# Reading a Nanobody Interface on a Small Acidic Domain

Target, an HMA domain-containing protein from Mycoplasmatota (possibly one domain of a longer chain): MDMEKHMSIKGITCAGCLNRIDQGLKALGVFKFDYDFVNHDALIFYDDEDTSIDEIIKTINDMGYEANSI

Binder, the starting nanobody: QVQLVESGGGLVQPGGSLRLSCAASGSGLSLRLVGWYRQAPGEQRESVASMSRRGITYYADSVKGRFTISRDNAKNTVALQMNSLKPEDTAVYYCHARIRVNGRVDDYWGQGTQVTVSS

The two are predicted to dock like this:
Amino acid sequence: MDMEKHMSIKGITCAGCLNRIDQGLKALGVFKFDYDFVNHDALIFYDDEDTSIDEIIKTINDMGYEANSI
Amino acid sequence: QVQLVESGGGLVQPGGSLRLSCAASGSGLSLRLVGWYRQAPGEQRESVASMSRRGITYYADSVKGRFTISRDNAKNTVALQMNSLKPEDTAVYYCHARIRVNGRVDDYWGQGTQVTVSS
């Protein structure tokens, strides 16, 4: 089932950081990642049979950022 | 019972090519996220390439432009075409698949196939 989740992601300071997160999420099968630099939040689009919100959050946190569901 | 079996590994010279294949055995399988990982001695296992059911691909920076992941959902197979191989590509390569069967989705791993790139 296609999912759309809103989350906060703290610690992103540059375009290189976003690219690293985007690549990590693509490795989980995430098919769209829209980050808002003004509000420090994101919309993440994925199939819940490819990955889960918990895996996505863990992946982002393992990179040294702080992700929380909204 | 679902099993993933890798094949296609071996010894190859630098600049050579190999094609790894992975087959999922069983009926009623729906492969979701699939991928290839590798692990060299003394290193952590790393993701090499992946492909979602939707076709979203990922490649590690070290293999971009040289490796291509593909899948055949009708045959429940996954492949990794490895071109322009380098000694640093030497590792055990593992097939990974997230598979729906009997209404459940789980992760499965192959047993690994050795790829050695050496003169």
């Amino acid at each position: 089932m296609d999912m759309e989740k809103h989350m906060s992601i703290k610690g992103i300071t540059c375009a290189g950081c976003l690219n690293r997160i985007d690549q990590g999420l693509k490795a989980l099968g995430v098919f769209k990642f829209d980050y808002d630099f003004v509000n420090h939040d994101a919309l993440i689009f994925y199939d819940d049979e490819d990955t889960s919100i918990d895996e996505i959050i863990k992946t982002i946190n393992d990179m040294g950022y702080e992700a929380n569901s909204i | 019972q679902v099993q993933l079996v890798e094949s296609g590994g071996g010894l190859v010279q630098p600049g050579g090519s190999l094609r790894l294949s992975c087959a999922a055995s069983g009926s009623g399988l729906s492969l979701r996220l699939v991928g290839w990982y590798r692990q060299a001695p003394g290193e952590q296992r790393e993701s090499v390439a992946s492909m979602s059911r939707r076709g979203i691909t990922y490649y590690a920076d070290s293999v971009k432009g040289r490796f291509t992941i593909s899948r055949d959902n009708a045959k429940n197979t996954v492949a990794l075409q490895m071109n322009s191989l380098k000694p640093e590509d030497t590792a055990v390569y593992y097939c990974h698949a997230r598979i729906r069967v009997n209404g459940r989705v789980d992760d499965y791993w192959g047993q690994g196939t050795q790829v050695t790139v050496s003169s």

Residues are numbered sequentially along each chain. HMA stands for heavy-metal-associated, a small fold that often binds metal ions.

Nothing here was measured in a laboratory: a structure prediction model supplies the structures, and its own confidence in the interface decides how each change is called.

The modelled site on the target has two characters. One side is strongly acidic: Asp47, Asp48, Glu49 and Asp50 lie close together, with Glu55 nearby. The other side is more mixed, with Gln23, Lys26, Ala27, Leu28, Gly29 and Phe31, plus Met1 and Asp2 at the chain start.

The starting binder meets the acidic side with arginines. Arg32 in CDR1 pairs with target Asp47 and Glu49, while Arg98 and Arg100 in CDR3 reach Glu55 and Glu49. Leu33 in CDR1 sits against target Leu28 and Asp50. From CDR2, Ser50 hydrogen-bonds to the backbone of target Ala27, Arg54 pairs with Asp2, and Ile56 and Tyr58 cover Lys26 and its neighbors. In CDR3, Val105 rests on Glu49, and Asp107 lies near Glu55, negative facing negative.

Each variant below is built on the current lead, which at first is the starting binder. Try to guess each outcome before reading it.

## 1. Tyr58Glu

This substitution is in CDR2. The binder's Tyr58 lies against target Gln23, Lys26 and Ala27, offering them a broad aromatic ring. Glutamate is smaller, not aromatic, and negatively charged.

The Tyr58Glu variant is predicted to show reduced binding to the target, and the starting binder remains the current lead. The model cannot place Glu58 with confidence, so no new contacts can be read. A likely reason is the loss of the ring's packing surface.

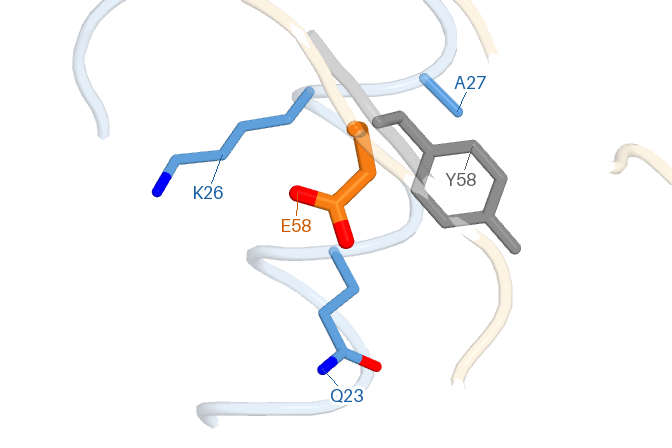
Tyr58Glu, with the old side chain in gray, the new one in orange and target residues Gln23, Lys26 and Ala27 in blue. Only one of the repeated predictions is pictured each time, with dashes for its possible hydrogen bonds; the description keeps to bonds found in a majority of the models.

## 2. Val105Tyr

Now to CDR3, where the binder's Val105 makes a modest contact with target Glu49. Tyrosine is larger and aromatic, and adds a polar hydroxyl.

The variant's affinity for the target is estimated to be close to that of the current lead, which stays in place. Tyr105 still rests on Glu49. Around it, the binder's Arg53 gains a salt bridge with Glu49 and Arg54 one with Asp47, while Ser52 loses Gly29, and Arg54 and Ile56 both lose Phe31. Perhaps these gains and losses roughly cancel.

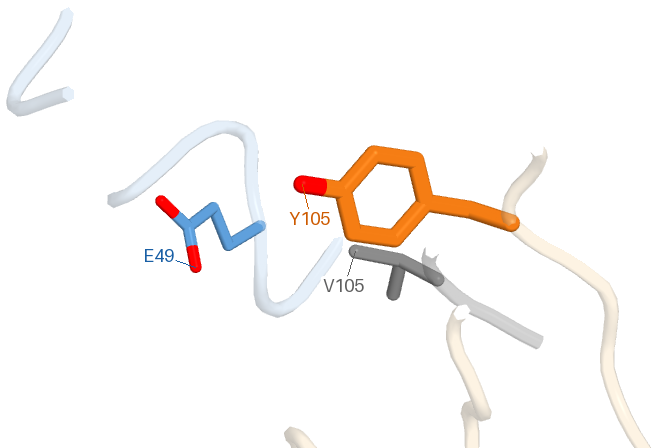
Val105Tyr beside target residue Glu49.

## 3. Ser50Asp/Arg98Asn

Two substitutions arrive together. The binder's Ser50, in CDR2, hydrogen-bonds to the backbone of target Ala27. Arg98, in CDR3, hydrogen-bonds to the backbone of Glu49, lies against Asp50 and forms a salt bridge with Glu55. The variant adds a negative charge at one position and removes a positive one at the other.

After Ser50Asp/Arg98Asn, the binder is predicted to hold on to the target far more loosely than the current lead does, so the lead is unchanged. Neither new side chain has a trustworthy position. Both changes make the binder more negative opposite an acidic surface, which probably hurts, but the pair cannot tell us which one matters more.

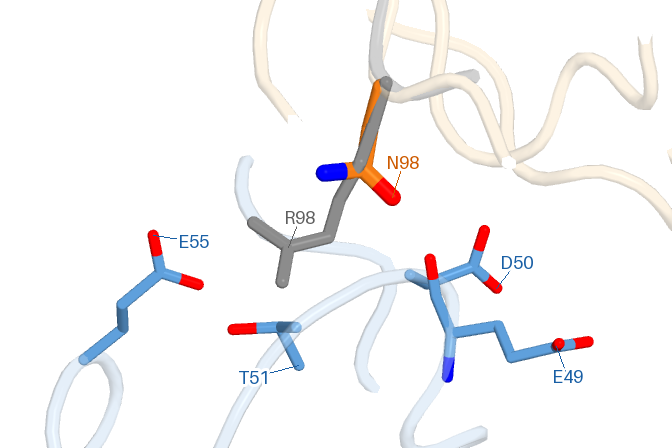
Arg98Asn, with the variant laid onto the earlier design's pose, near target residues Glu49, Asp50, Thr51 and Glu55.

## 4. Arg32His

The binder's Arg32, in CDR1, forms salt bridges with target Asp47 and Glu49 and lies along Glu49. Histidine is shorter and at most weakly positive at neutral pH.

Arg32His on the binder: predicted binding down vs. the current lead, which we keep. His32 is not placed reliably, so its contacts are unknown. The likeliest reason is that the partnership with Glu49 is no longer secure.

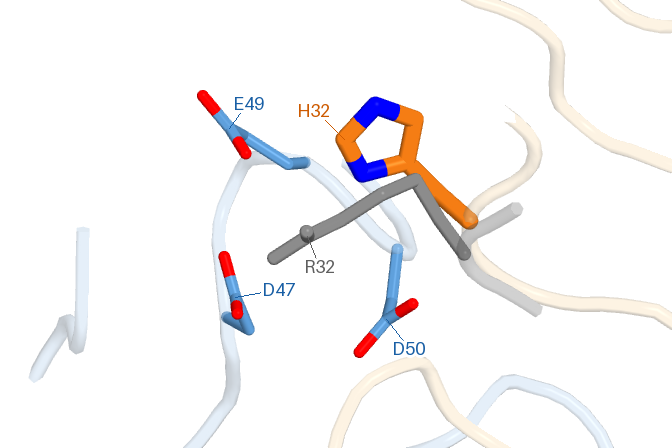
Arg32His near target residues Asp47, Glu49 and Asp50.

## 5. Asp107Thr

The binder's Asp107, in CDR3, sits close to target Glu55, and the two negative charges should repel. Threonine is neutral and can hydrogen-bond.

Now, when it comes to Asp107Thr, predicted binding to the target gets better, and this variant becomes the current lead. Thr107 hydrogen-bonds to Glu55. Elsewhere, Arg53 now touches Asp50, while Ser52 loses Gly29 and Arg54 loses Phe31. Relief of the charge repulsion is a reasonable explanation, at least in this version of the binder.

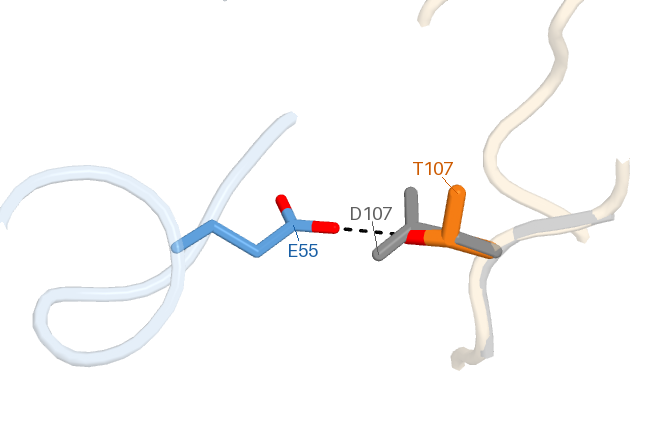
Asp107Thr, with the old binder laid onto the new pose, near target residue Glu55.

## 6. Arg32Asn

We return to position 32 on the new lead, where the binder's Arg32 lies on target Glu49 and forms a salt bridge with it. Asparagine is shorter and uncharged, but polar.

If you make Arg32Asn in this binder, predicted binding to the target stays put, and so does the lead. Asn32 still lies on Glu49 and hydrogen-bonds to both its side chain and its backbone. Those hydrogen bonds may make up for the missing charge.

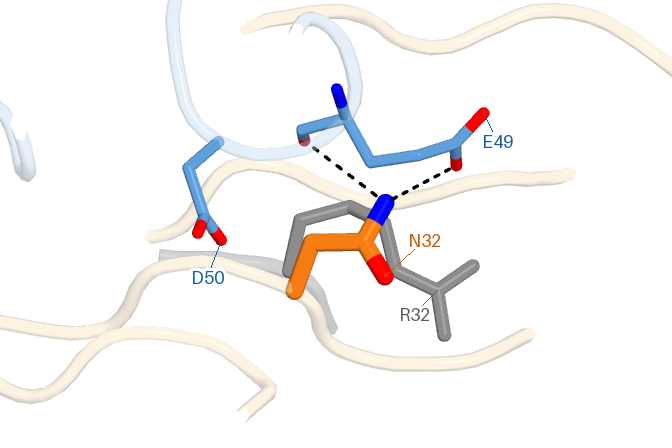
Arg32Asn near target residues Glu49 and Asp50.

## 7. Val105Tyr, now beside Thr107

This repeats an earlier substitution in a changed setting. In the current lead, the binder's Val105 makes only marginal contact with target Glu49.

The Val105Tyr variant is predicted to show improved binding to the target and becomes the current lead. Tyr105 lies against Glu49 and hydrogen-bonds to it. The larger, partly polar side chain probably gives this spot a contact that valine could not. The same substitution was neutral on the starting binder, so its value seems to depend on its surroundings.

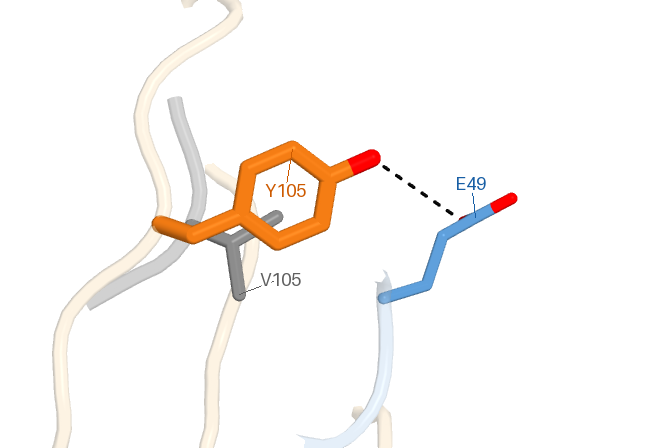
Val105Tyr beside target residue Glu49, in the binder carrying Thr107.

## 8. Arg32Lys/Ile56Arg

The binder's Arg32 still has its salt bridge with target Glu49. Ile56, in CDR2, has no steady target contact in this lead. One substitution keeps the positive charge; the other introduces a new one.

The variant's affinity for the target is estimated to be far lower than that of the current lead, which stands. Neither Lys32 nor Arg56 can be located with confidence. The contacts do not explain the drop, and the pair alone does not show which change causes it.

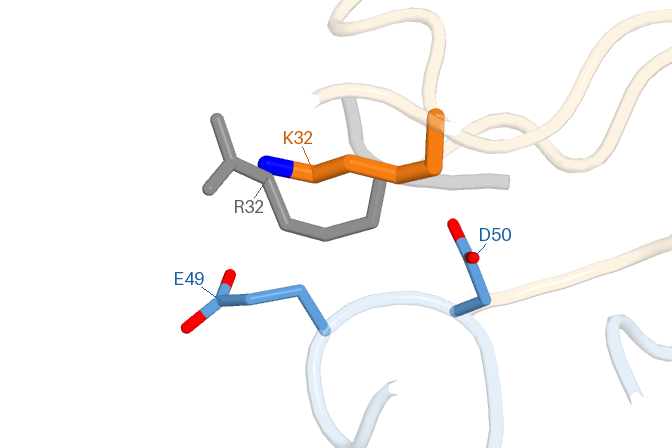
Arg32Lys near target residues Glu49 and Asp50, from the variant that also carries Ile56Arg.

## 9. Arg53Ile/Arg54Gln

These neighbors sit in CDR2. The binder's Arg53 lies over target Asp47, Glu49 and Asp50, with salt bridges to the first two and a hydrogen bond from its own backbone to Asp50. Arg54 forms salt bridges with Asp2 and Asp47. The variant removes both positive charges.

After Arg53Ile/Arg54Gln, the binder is predicted to hold on to the target much more loosely than the current lead does, and the lead is kept. Ile53 retains only the backbone hydrogen bond to Asp50, and Gln54 has no lasting contact. Losing positive charge opposite acidic residues is the probable cause, though the two arginines' shares remain unknown.

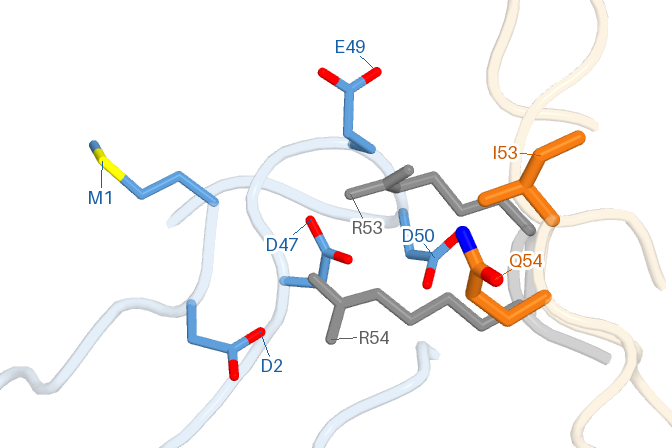
Arg53Ile/Arg54Gln near target residues Met1, Asp2, Asp47, Glu49 and Asp50.

## 10. Ile56Arg

Here one member of an earlier pair is tested alone. The binder's Ile56 makes no steady contact with the target, so there is little to lose directly.

Ile56Arg on the binder: predicted binding far down vs. the current lead, which does not change. Arg56 has no dependable position, and the contacts offer no explanation. The result does show that this substitution is enough by itself to cause a large predicted loss in this lead.

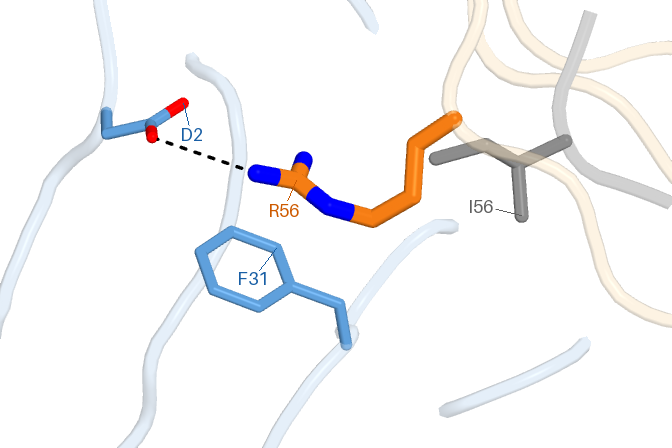
Ile56Arg near target residues Asp2 and Phe31.

## 11. Leu33Phe/Arg98Met

The binder's Leu33 lies against target Leu28 and Asp50, and its backbone hydrogen-bonds to Asp50. Arg98 touches Asp50 and Thr51 and forms a salt bridge with Glu55. Phenylalanine is bulkier than leucine; methionine lacks arginine's charge.

Now, when it comes to Leu33Phe/Arg98Met, predicted binding to the target gets far worse, and the lead holds. Both new side chains are too uncertain to interpret. An ill-fitting ring, a lost charge, or both could be responsible.

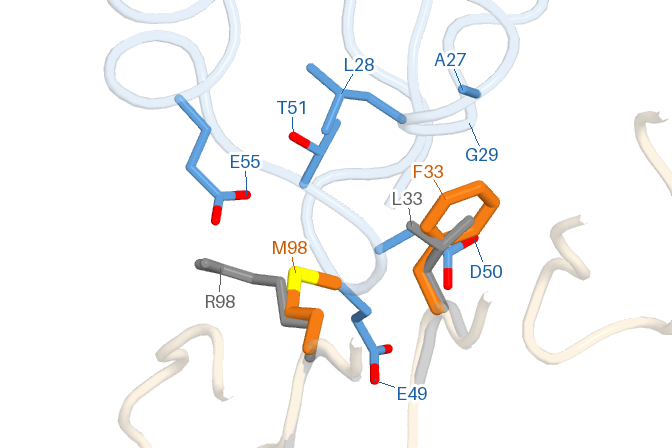
Leu33Phe/Arg98Met, with the variant laid onto the earlier design's pose, near target residues Ala27, Leu28, Gly29, Glu49, Asp50, Thr51 and Glu55.

## 12. Arg32Lys

This is the other half of the pair from section 8. The binder's Arg32 touches target Glu49 and forms a salt bridge with it; lysine is also positively charged.

If you make Arg32Lys in this binder, predicted binding to the target stays put, and the lead is retained. Lys32 keeps both the contact and the salt bridge, as expected when one positive side chain replaces another.

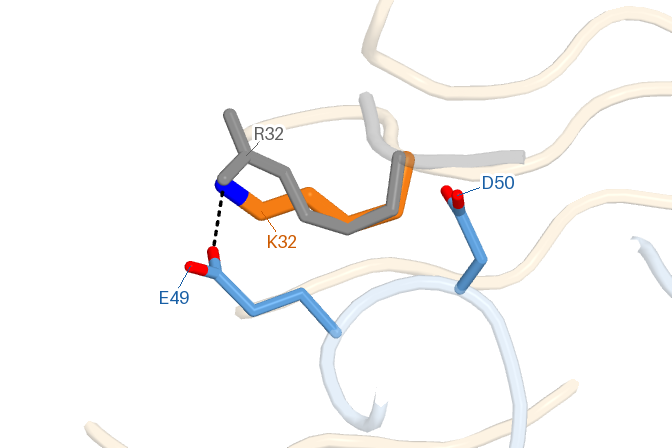
Arg32Lys, made alone, near target residues Glu49 and Asp50.

## 13. Val34Ala

The binder's Val34, in CDR1, has no steady contact with the target. Alanine is simply smaller.

The Val34Ala variant is predicted to show strongly reduced binding to the target, leaving the lead as it was. Ala34 touches nothing on the target either. Arg98 gains hydrogen bonds to the backbone of target Asp48 and Glu49, but Ser50 loses its packing on Ala27, and Arg53 its salt bridge with Glu49. Val34 may act indirectly, its size helping to support the binder's own loops.

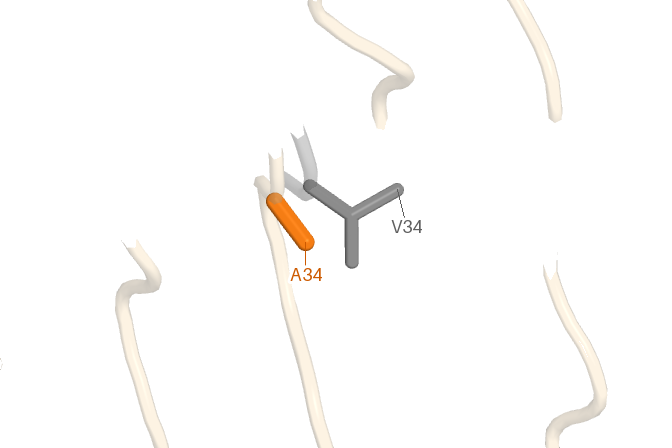
Val34Ala, where no target residue is close enough to be drawn.

## 14. Ile56Arg/Thr107Asp

Arginine returns to position 56, this time with aspartate restored at 107. In the current lead, the binder's Ile56 has no steady contact, while Thr107 hydrogen-bonds to target Glu55.

The variant's affinity for the target is estimated to be higher than that of the current lead, so it takes over as lead. Arg56 now lies on target Phe31, and Arg98 gains a hydrogen bond to the backbone of Glu49. Asp107 again faces Glu55 with like charge, which the contacts alone would count against it. Since Arg56 was harmful beside Thr107, the combination seems to matter, but the contacts do not show why, and Thr107Asp was not tried alone.

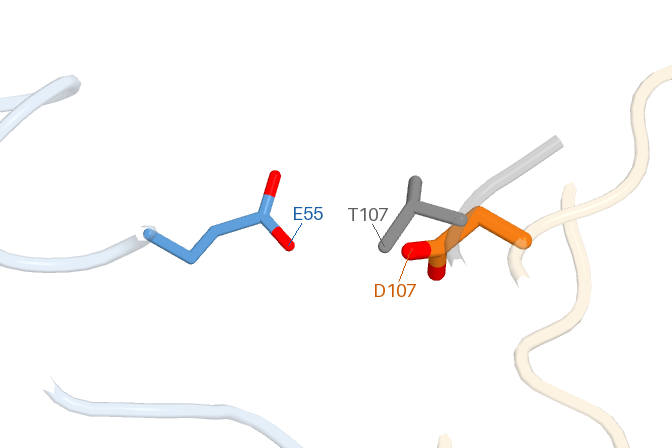
Thr107Asp near target residue Glu55, from the variant that also carries Ile56Arg.

## 15. Leu33Asn

The binder's Leu33 lies on target Leu28 and Asp50, with its backbone hydrogen-bonded to Asp50. Asparagine is similar in size but polar.

After Leu33Asn, the binder is predicted to hold on to the target far more loosely than the current lead does, and the lead remains. Asn33 keeps the backbone hydrogen bond and the contact with Asp50, and its side chain hydrogen-bonds to the backbone of Ala27 and Leu28. What disappears is the packing on Leu28, so the new polar contacts probably do not repay the lost greasy one.

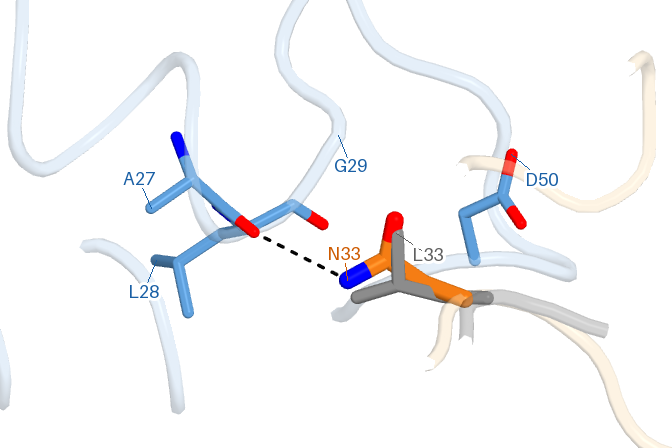
Leu33Asn near target residues Ala27, Leu28, Gly29 and Asp50.

## 16. Leu33Val

The same leucine is now replaced by a side chain that is still hydrophobic but shorter.

Leu33Val on the binder: predicted binding far down vs. the current lead, which is kept. Val33 only grazes target Ala27, Leu28, Gly29 and Asp50, and the backbone hydrogen bond to Asp50 is gone. Arg98 gains a salt bridge with Glu55, while Arg100 loses its own with Glu49. Valine is probably too small to fill the space leucine occupied.

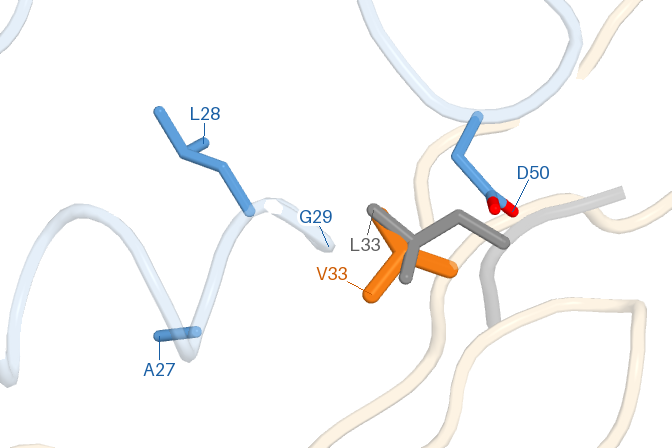
Leu33Val near target residues Ala27, Leu28, Gly29 and Asp50.

## 17. Tyr105His

The binder's Tyr105 lies against target Glu49 and hydrogen-bonds to it. Histidine is a smaller ring that is also able to hydrogen-bond.

Now, when it comes to Tyr105His, predicted binding to the target stays where it was, and the lead is unchanged. His105 touches Glu49 and Thr51 and hydrogen-bonds to the backbone of Asp48 and Glu49. Arg98 and Arg100 pick up new polar contacts, while Arg53 loses its salt bridge with Glu49. Another polar aromatic ring seems able to do a similar job here.

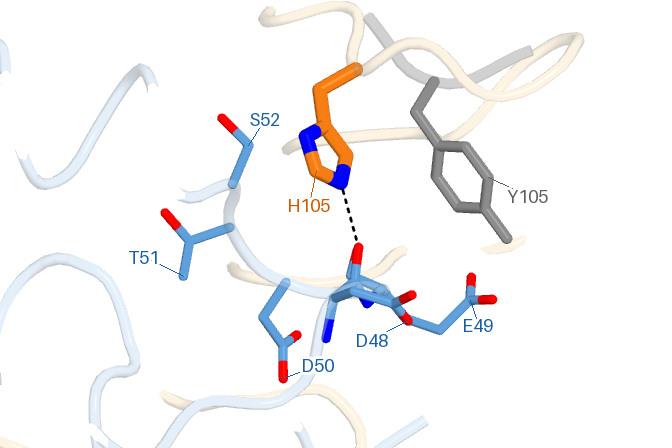
Tyr105His near target residues Asp48, Glu49, Asp50, Thr51 and Ser52.

## The best design

The overall best is the Ile56Arg/Thr107Asp variant from section 14. It differs from the starting binder only by Ile56Arg and Val105Tyr, because position 107 has returned to aspartate. It is predicted to bind far better than the start.

Final binder: QVQLVESGGGLVQPGGSLRLSCAASGSGLSLRLVGWYRQAPGEQRESVASMSRRGRTYYADSVKGRFTISRDNAKNTVALQMNSLKPEDTAVYYCHARIRVNGRYDDYWGQGTQVTVSS

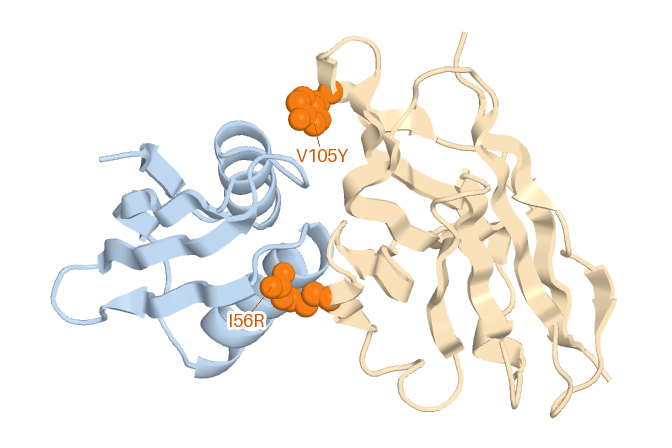
The whole final complex, with the target in pale blue, the binder in pale orange and the side chains that differ from the start as orange spheres.

## What this target wants from a binder

The predictions favor positive or hydrogen-bonding side chains opposite the target's acidic stretch. At binder position 32, arginine, lysine and asparagine perform alike when each keeps its contact with Glu49; histidine, tried on the starting binder, does worse. Arg53 and Arg54 are best kept as a pair, since losing both is costly, although neither was tested alone. Arg98 also looks worth keeping, but it was only ever changed alongside another residue. Arg100 pairs with Glu49 and was never tested.

Position 33 favors leucine. Asparagine and valine each cost a great deal, and phenylalanine did poorly in company with Arg98Met. Position 58 favors tyrosine's ring over glutamate. Position 105 suits a polar aromatic side chain, tyrosine or histidine, though tyrosine's advantage over valine appeared only after the surroundings had changed.

Positions 56 and 107 should be considered together. Arg56 is predicted to hurt beside Thr107, yet it belongs to the best design beside Asp107. Threonine at 107 helped the starting binder, so neither residue there is best in every setting.

Avoid adding negative charge near the acidic stretch without a test, and keep Ser50 until Ser50Asp has been tried alone. Avoid trimming Val34 too: a residue that never touches the target can still matter to the prediction.